Substitutions in a nanobody modelled against UPF0102 protein FRAAL5785

Target, UPF0102 protein FRAAL5785 from Actinomycetes (possibly a single domain): MAMRAKDALGRFGEEVASRHLAAGGAAILDRNWRCREGELDLVLRDGADLVFCEVKTRSGTRFGSAAEAVVGRKAARIRRLAARWLAEHPHAPSSVRFDVVLVSRPPVGPVRVEHLRGAF

Starting nanobody (VHH), numbered sequentially: QVKLQESGGGLVQPGGSLRLSCASSVPISRFVQMGWYRQAPGKQRELVAGIDDGGTTFYADSVKGRFTISRDDAKNTVFLQMNSLTTEDTAVYYCNALLRSGGYSYLYWGQGTQVTVSS

Predicted structure:
């Protein structure tokens, strides 16, 4: 069964983000961790920090600053999901960070990655 | 510098109630989220309830309708009202809080308070 273009783009973005973060020294703890209430894109350890990372992927265009934000209800939702992840991982580090990774895949030219540490 | 201290645990009969308190050494308005977790002997720790800085609450399925989390910013305290207790609620209960400062979040845990539900 053929994969839809949006699913392929999302999977590409998560793979790019994973490789970028690992190259920077982070250890990937979970990918697409799911519970009944939703999904966390990436959970990783970066030095002393436990990081919950949201990956945003677009084709062609740069993200604007408003589009880059994880604010309000979405930030609160990710924090609630993090609470459930922490329940399953009692030895997790106490220093926690919430990041955004922006992946731009233009039809021509290089893939671009922006890593917004502590975005929310 | 942040310290969380739980209190209100103890021995209670099935069907009874307890109220747990989690007092913070700093204003709780600084936390983006606080929560209660529990761990019974030989079991994995589980989330019980949480409350965010907008007042939105969330609960484990096993406690919905029986437990209520609330906050009192003037007292720097988060509460867990536990009603209709059963022996399955026996555990050490831990408070935690998530402080956001300078683009980082810091997770603080209390020392825990024992709740025992038995005849």
């Amino acid at each position: 069964m053929a994969m839809r273009a949006k699913d392929a783009l999302g999977r590409f973005g998560e793979e790019v983000a994973s490789r970028h973060l690992a190259a920077g020294g982070a250890a990937i703890l979970d990918r697409n961790w799911r519970c009944r209430e939703g999904e966390l894109d990436l959970v990783l350890r970066d030095g002393a920090d436990l990081v919950f990372c949201e990956v945003k992927t677009r084709s062609g265009t740069r993200f604007g600053s408003a589009a880059e934000a994880v604010v309000g209800r979405k930030a609160a939702r990710i924090r609630r999901l993090a609470a459930r992840w922490l329940a399953e991982h009692p030895h997790a580090p106490s220093s926690v960070r919430f990041d955004v990774v922006l992946v731009s895949r233009p039809p021509v030219g290089p893939v671009r990655v922006e890593h917004l540490r502590g975005a929310f | 510098q942040v310290k969380l201290q739980e209190s209100g645990g103890g021995l209670v009969q099935p069907g009874g109630s307890l109220r747990l308190s989690c007092a913070s050494s700093v204003p709780i308005s600084r936390f983006v989220q606080m929560g209660w977790y529990r761990q019974a002997p030989g079991k994995q720790r589980e989330l019980v309830a949480g409350i965010d800085d907008g007042g939105t609450t969330f609960y484990a399925d096993s406690v919905k309708g029986r437990f209520t989390i609330s906050r009192d910013d003037a007292k720097n305290t988060v509460f867990l009202q536990m009603n209709s207790l059963t022996t399955e609620d026996t555990a050490v209960y831990y408070c935690n809080a998530l402080l956001r400062s300078g683009g980082y979040s810091y997770l603080y845990w209390g020392q825990g308070t024992q709740v025992t539900v038995s005849s």

All structures and binding outcomes below are computational predictions, not measurements.

1. Applied to the starting design, which serves as the reference until bettered, p.Ser105Thr is predicted to disfavor binding. Ser105 in CDR3 pairs backbone to backbone with target Val96 and lies against target Val96 and Phe98. With threonine, no reliable binding mode emerges; branching so near the backbone may disturb this pairing.

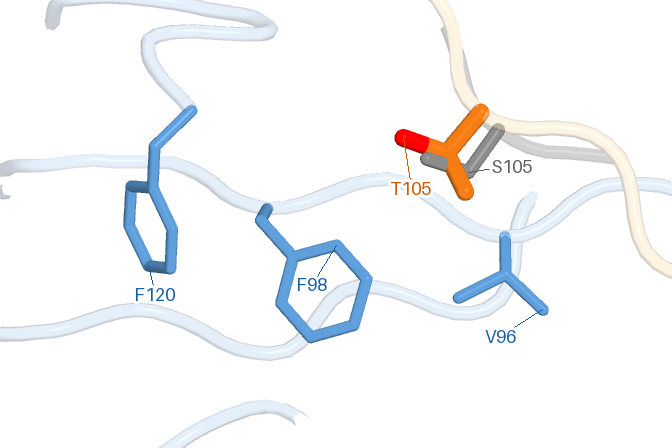
p.Ser105Thr beside target Val96, Phe98 and Phe120, with the old side chain gray, the new one orange and target residues blue. Here and below, any dashes link polar atoms that lie close in one sampled model; the text follows the consensus of the predictions, so the two can differ.

2. The p.Phe58Lys variant, modelled with the target, is seemingly a much weaker binder than the reference. Phe58 in CDR2 rests on target Arg80 and Ala83, whereas the variant cannot be placed with confidence. Lysine probably suffers both from losing the ring and from bringing positive charge to an arginine-rich helix.

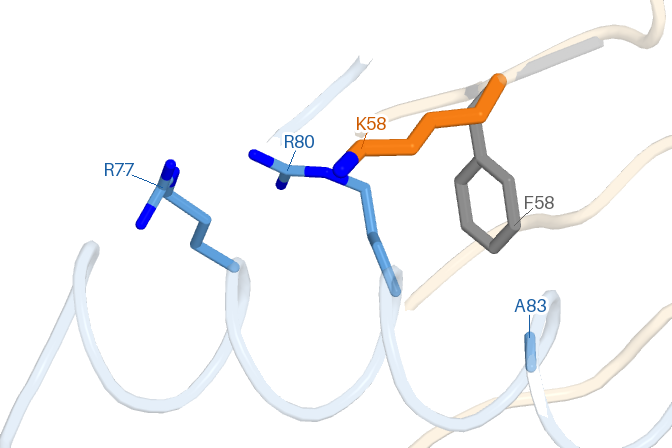
p.Phe58Lys, superposed on the reference pose, with target Arg77, Arg80 and Ala83.

3. Relative to the reference, p.Arg100Tyr is likely to be highly detrimental to binding. Although close to the like-charged target Arg79, Arg100 in CDR3 hydrogen-bonds to the backbone of target Gly118 and Phe120 and lies against Phe120. Tyrosine leaves the complex ill-defined, perhaps because a rigid ring cannot reproduce arginine's flexible reach and hydrogen bonding.

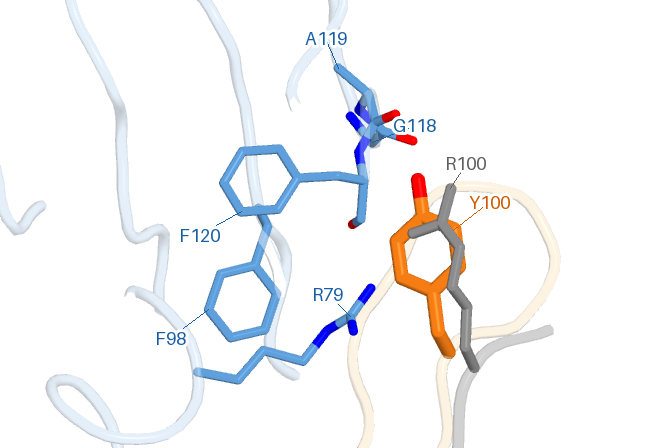
p.Arg100Tyr, superposed on the reference pose, with target Arg79, Phe98 and Gly118 to Phe120.

4. Applied to the reference, p.Tyr59Ala is computed to be binding-neutral. This CDR2 residue hydrogen-bonds to target Arg84 through its own backbone, and alanine keeps that bond. The ring appears dispensable for binding, but the reference retains Tyr59.

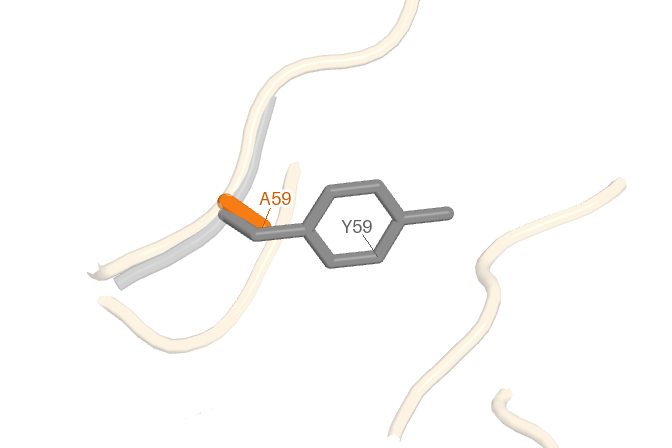
p.Tyr59Ala, with no target residue near enough to be drawn.

5. In the modelled complex, the p.Asp52Leu variant appears to bind far more weakly than the reference. Asp52 in CDR2 only grazes target Ala76 and Arg80, yet leucine yields no dependable arrangement. A negative charge near Arg80 may matter even without close contact.

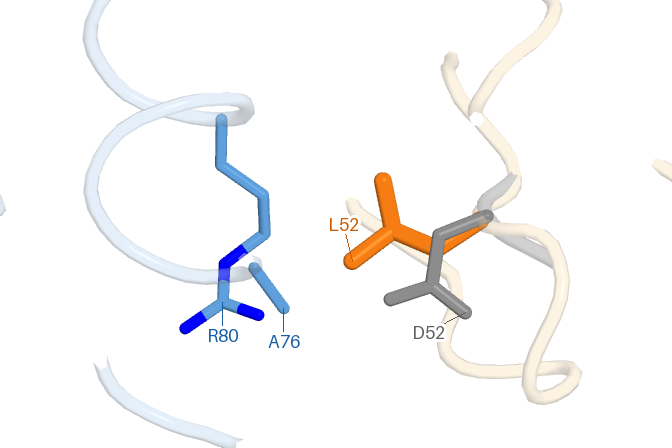
p.Asp52Leu, superposed on the reference pose, with target Ala76 and Arg80.

6. p.Ser105Tyr is likely, relative to the reference, to be beneficial for binding. Tyrosine preserves the backbone pairing with target Val96 and the packing on Val96 and Phe98, and adds contact with target Phe120 and a hydrogen bond to its backbone. The ring plausibly fills a hydrophobic space that serine leaves open. Elsewhere, binder Tyr106 gains contact with target Ser95, binder Val32 and Arg100 draw away from target Arg79, and binder Phe58 leaves target Ala83. This variant becomes the reference.

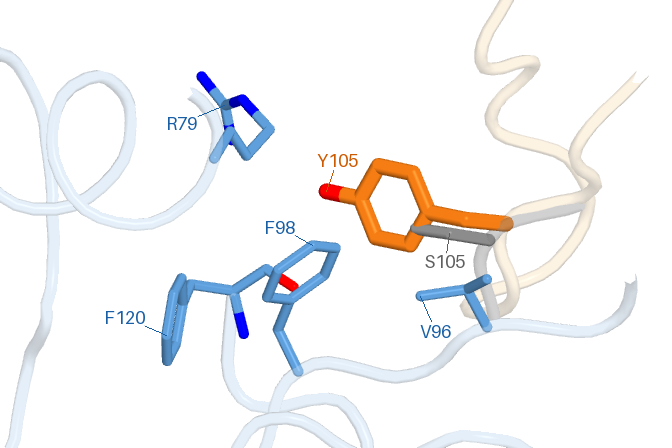
p.Ser105Tyr with target Arg79, Val96, Phe98 and Phe120.

7. Applied to the reference, p.Thr56Leu is expected to disfavor binding strongly. Thr56 in CDR2 has only marginal contact with target Arg80, and the leucine variant has no well-defined binding mode. A larger, nonpolar group may suit this charged neighbor poorly, but the contacts do not explain so large an effect.

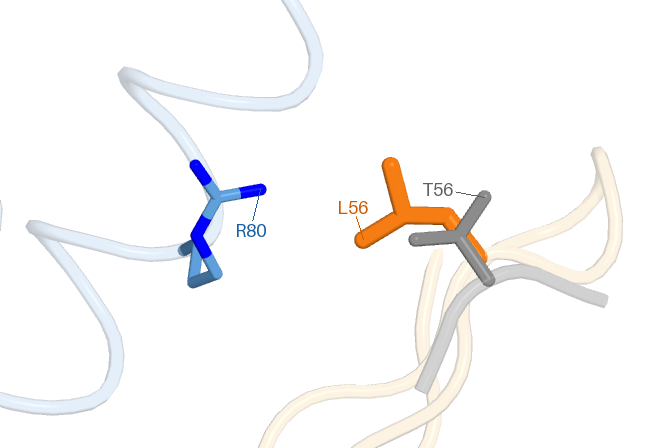
p.Thr56Leu with target Arg80.

8. Modelled with the target, the p.Tyr105Arg variant is seemingly a much weaker binder. The reference's Tyr105 lies against target Val96, Phe98 and Phe120, while arginine gives no trustworthy complex. A cation is probably ill-suited to this hydrophobic patch, particularly with target Arg79 nearby.

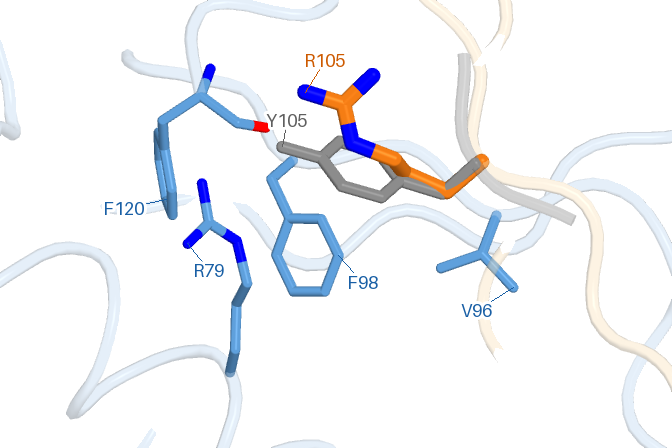
p.Tyr105Arg with target Arg79, Val96, Phe98 and Phe120.

9. Relative to the reference, p.Val32Tyr is predicted to be very detrimental to binding. Val32 in CDR1 just brushes target Arg79, and with tyrosine the nanobody's placement becomes uncertain. There may be too little room here for an aromatic ring.

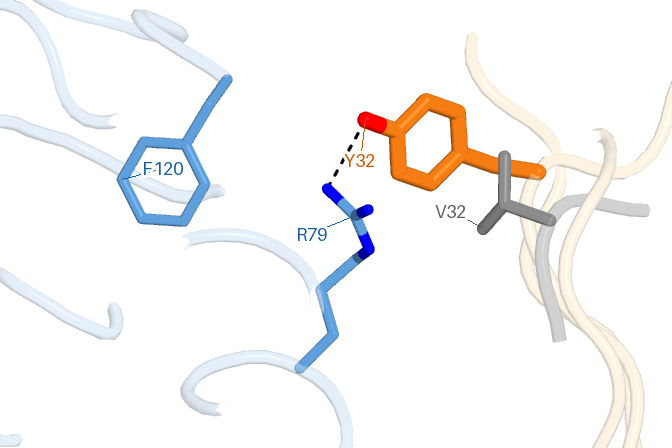
p.Val32Tyr with target Arg79 and Phe120.

10. Applied to the reference, p.Leu98Trp is predicted to favor binding. Leu98 in CDR3 scarcely reaches target Arg79, Val96 and Phe98. Tryptophan packs against target Ala82, Ala83, Leu86, Val96 and Phe98, so its broad indole appears to span the hydrophobic surface between helix and strand. Binder Asp52 also gains a salt bridge with target Arg80, and binder Arg100 and Tyr105 settle against target Phe120 and Arg79, respectively. In exchange, binder Gln33 loses its contacts with target Arg79, and binder Tyr37 its hydrogen bond to the target Ala83 backbone. The reference now carries Trp98 and Tyr105.

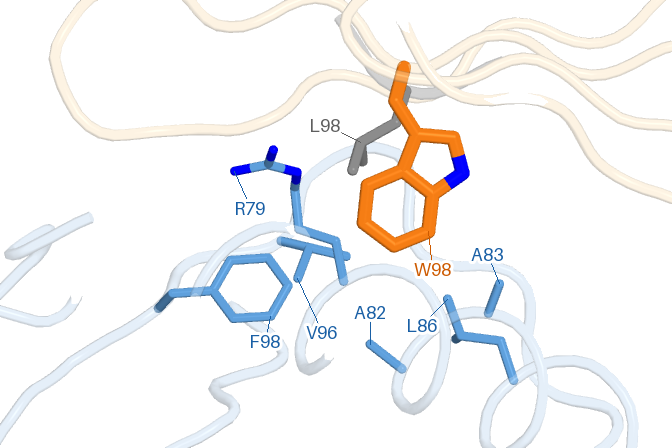
p.Leu98Trp with target Arg79, Ala82, Ala83, Leu86, Val96 and Phe98.

11. The modelled p.Tyr106His variant is seemingly no different from the reference as a binder. Tyr106 in CDR3 leans on target Ser95, whereas histidine only skims target Ser94 and Ser95, and binder Arg100 slips off target Phe120. These packing contacts seem to contribute little, and the substitution is not retained.

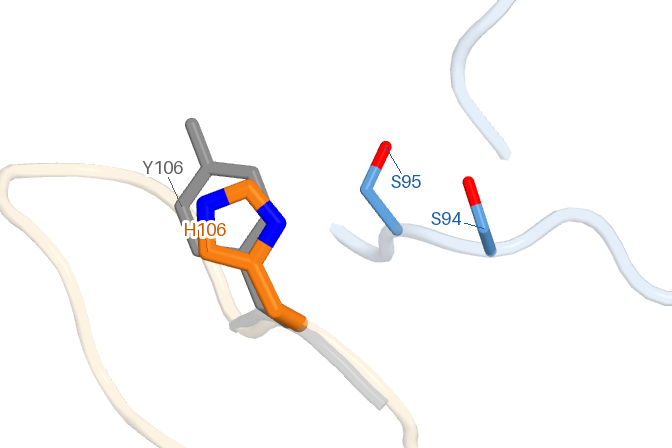
p.Tyr106His with target Ser94 and Ser95.

12. p.Asp52Thr is likely, relative to the reference, to be detrimental to binding. The salt bridge with target Arg80 disappears, and threonine makes no lasting contact. Framework residues Tyr37, Gln44 and Arg45 gain contacts with target Ala83, Glu88 and Pro90, respectively, without making up the loss. Together with the leucine result, this suggests that the negative charge is what matters.

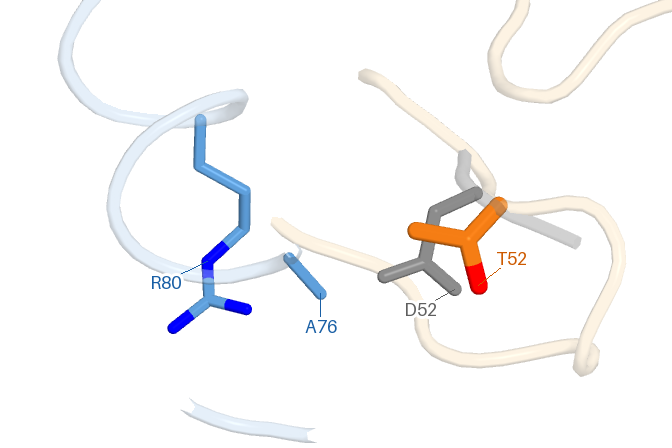
p.Asp52Thr with target Ala76 and Arg80.

13. Applied to the reference, p.Gly103Pro is expected to be binding-neutral. Gly103 in CDR3 lightly contacts target Arg97 and Gly118; proline does the same and also grazes target Val96. The loop apparently tolerates stiffening here without benefiting, and glycine stays.

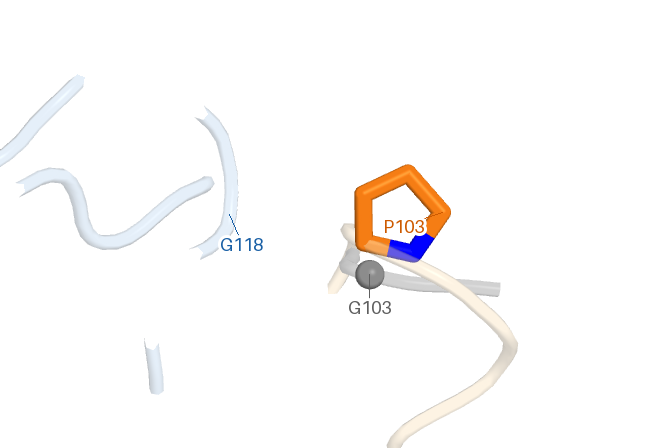
p.Gly103Pro with target Gly118.

14. The p.Val32Ile variant, modelled with the target, seems to bind about as well as the reference. Isoleucine firms up valine's slight contact with target Arg79, but the salt bridge from binder Asp52 to target Arg80 and the packing of binder Tyr105 on target Val96 are lost. These changes may cancel, and valine is kept.

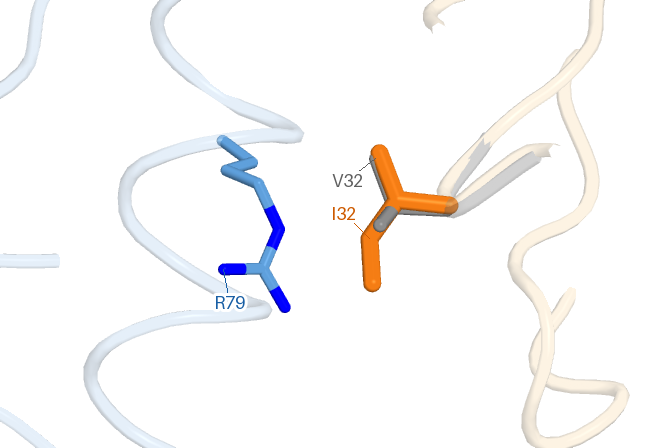
p.Val32Ile with target Arg79.

15. Relative to the reference, p.Tyr105Lys is likely to be severely detrimental to binding. Lysine keeps the backbone pairing with target Val96, lies against Val96 and Phe98, and hydrogen-bonds to the target Phe120 backbone. However, it loses tyrosine's hydrogen bond to target Arg79 and its packing on Arg79 and Phe120. Binder Arg100 also leaves Phe120, while binder Tyr37 and Leu107 gain contacts with target Ala83 and Ser95. As with arginine, a positively charged chain seems a poor replacement for the ring.

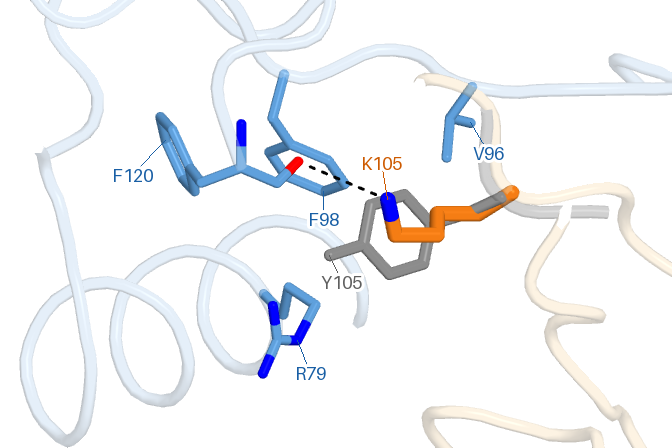
p.Tyr105Lys with target Arg79, Val96, Phe98 and Phe120.

16. Applied to the reference, p.Phe58Tyr is computed to favor binding. Both rings rest on target Arg80. Binder Val32 gains packing on target Arg79, while binder Tyr105 loses packing on target Val96. The hydroxyl may suit the polar surroundings, but it forms no identified hydrogen bond to the target, so the contacts leave the gain largely unexplained. Tyr58 joins the reference.

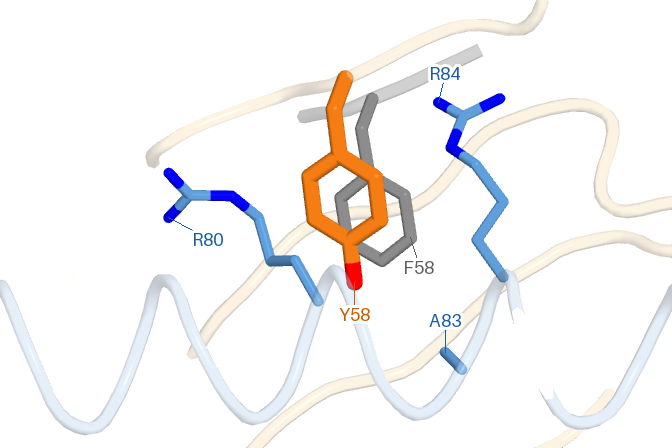
p.Phe58Tyr with target Arg80, Ala83 and Arg84.

17. The modelled p.Arg100Glu variant is seemingly a weaker binder than the reference. Arg100 lies against target Phe120, whereas glutamate finds no steady partner, although target Arg79 is in the vicinity. Binder Gln33 and Gln44 gain hydrogen bonds to the target backbone and binder Tyr105 regains its packing on target Val96, but binder Val32 withdraws from target Arg79. As with tyrosine, the replacement probably cannot match arginine's fit at the target's C-terminus.

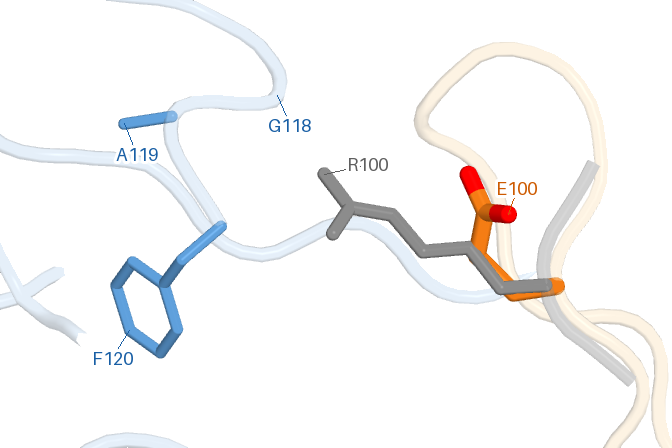
p.Arg100Glu with target Gly118, Ala119 and Phe120.

The best design, p.Phe58Tyr+p.Leu98Trp+p.Ser105Tyr, has a confidently modelled interface and is predicted to bind far better than the starting nanobody.

Final sequence: QVKLQESGGGLVQPGGSLRLSCASSVPISRFVQMGWYRQAPGKQRELVAGIDDGGTTYYADSVKGRFTISRDDAKNTVFLQMNSLTTEDTAVYYCNAWLRSGGYYYLYWGQGTQVTVSS

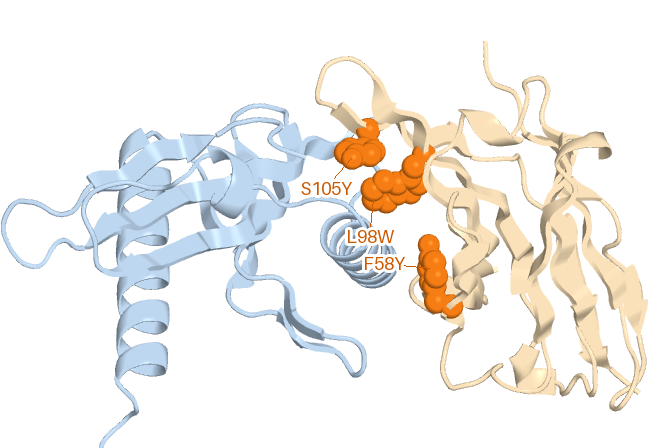
The final complex, with the target pale blue, the nanobody pale orange and side chains that differ from the start as orange spheres.

The predictions favor large aromatic side chains in CDR3 against the target's hydrophobic surface. Binder Trp98 covers target Ala83, Leu86, Val96 and Phe98, and binder Tyr105 contacts target Phe98 and Phe120 while hydrogen-bonding to Arg79. Backbone bonds from binder residues 105 and 107 to target Val96 and Ser94 align the loop with the target strand, and binder Arg100 is preferred beside target Phe120. Binder Tyr104 against target Asp49 and Arg97, and a salt bridge from binder Asp61 to target Arg36, extend the interface, although neither position is varied here.

Around target Arg80, the predictions favor an acidic residue at binder position 52, the small polar threonine at 56, and an aromatic ring, preferably tyrosine, at 58. Binder position 32 suits a modest aliphatic side chain, while 59, 103 and 106 tolerate the changes tried without gain. The substitutions to avoid, by these predictions, are positive charge at 58 or 105, threonine at 105, removal of the charge at 52, leucine at 56, tyrosine at 32, and tyrosine or glutamate at 100.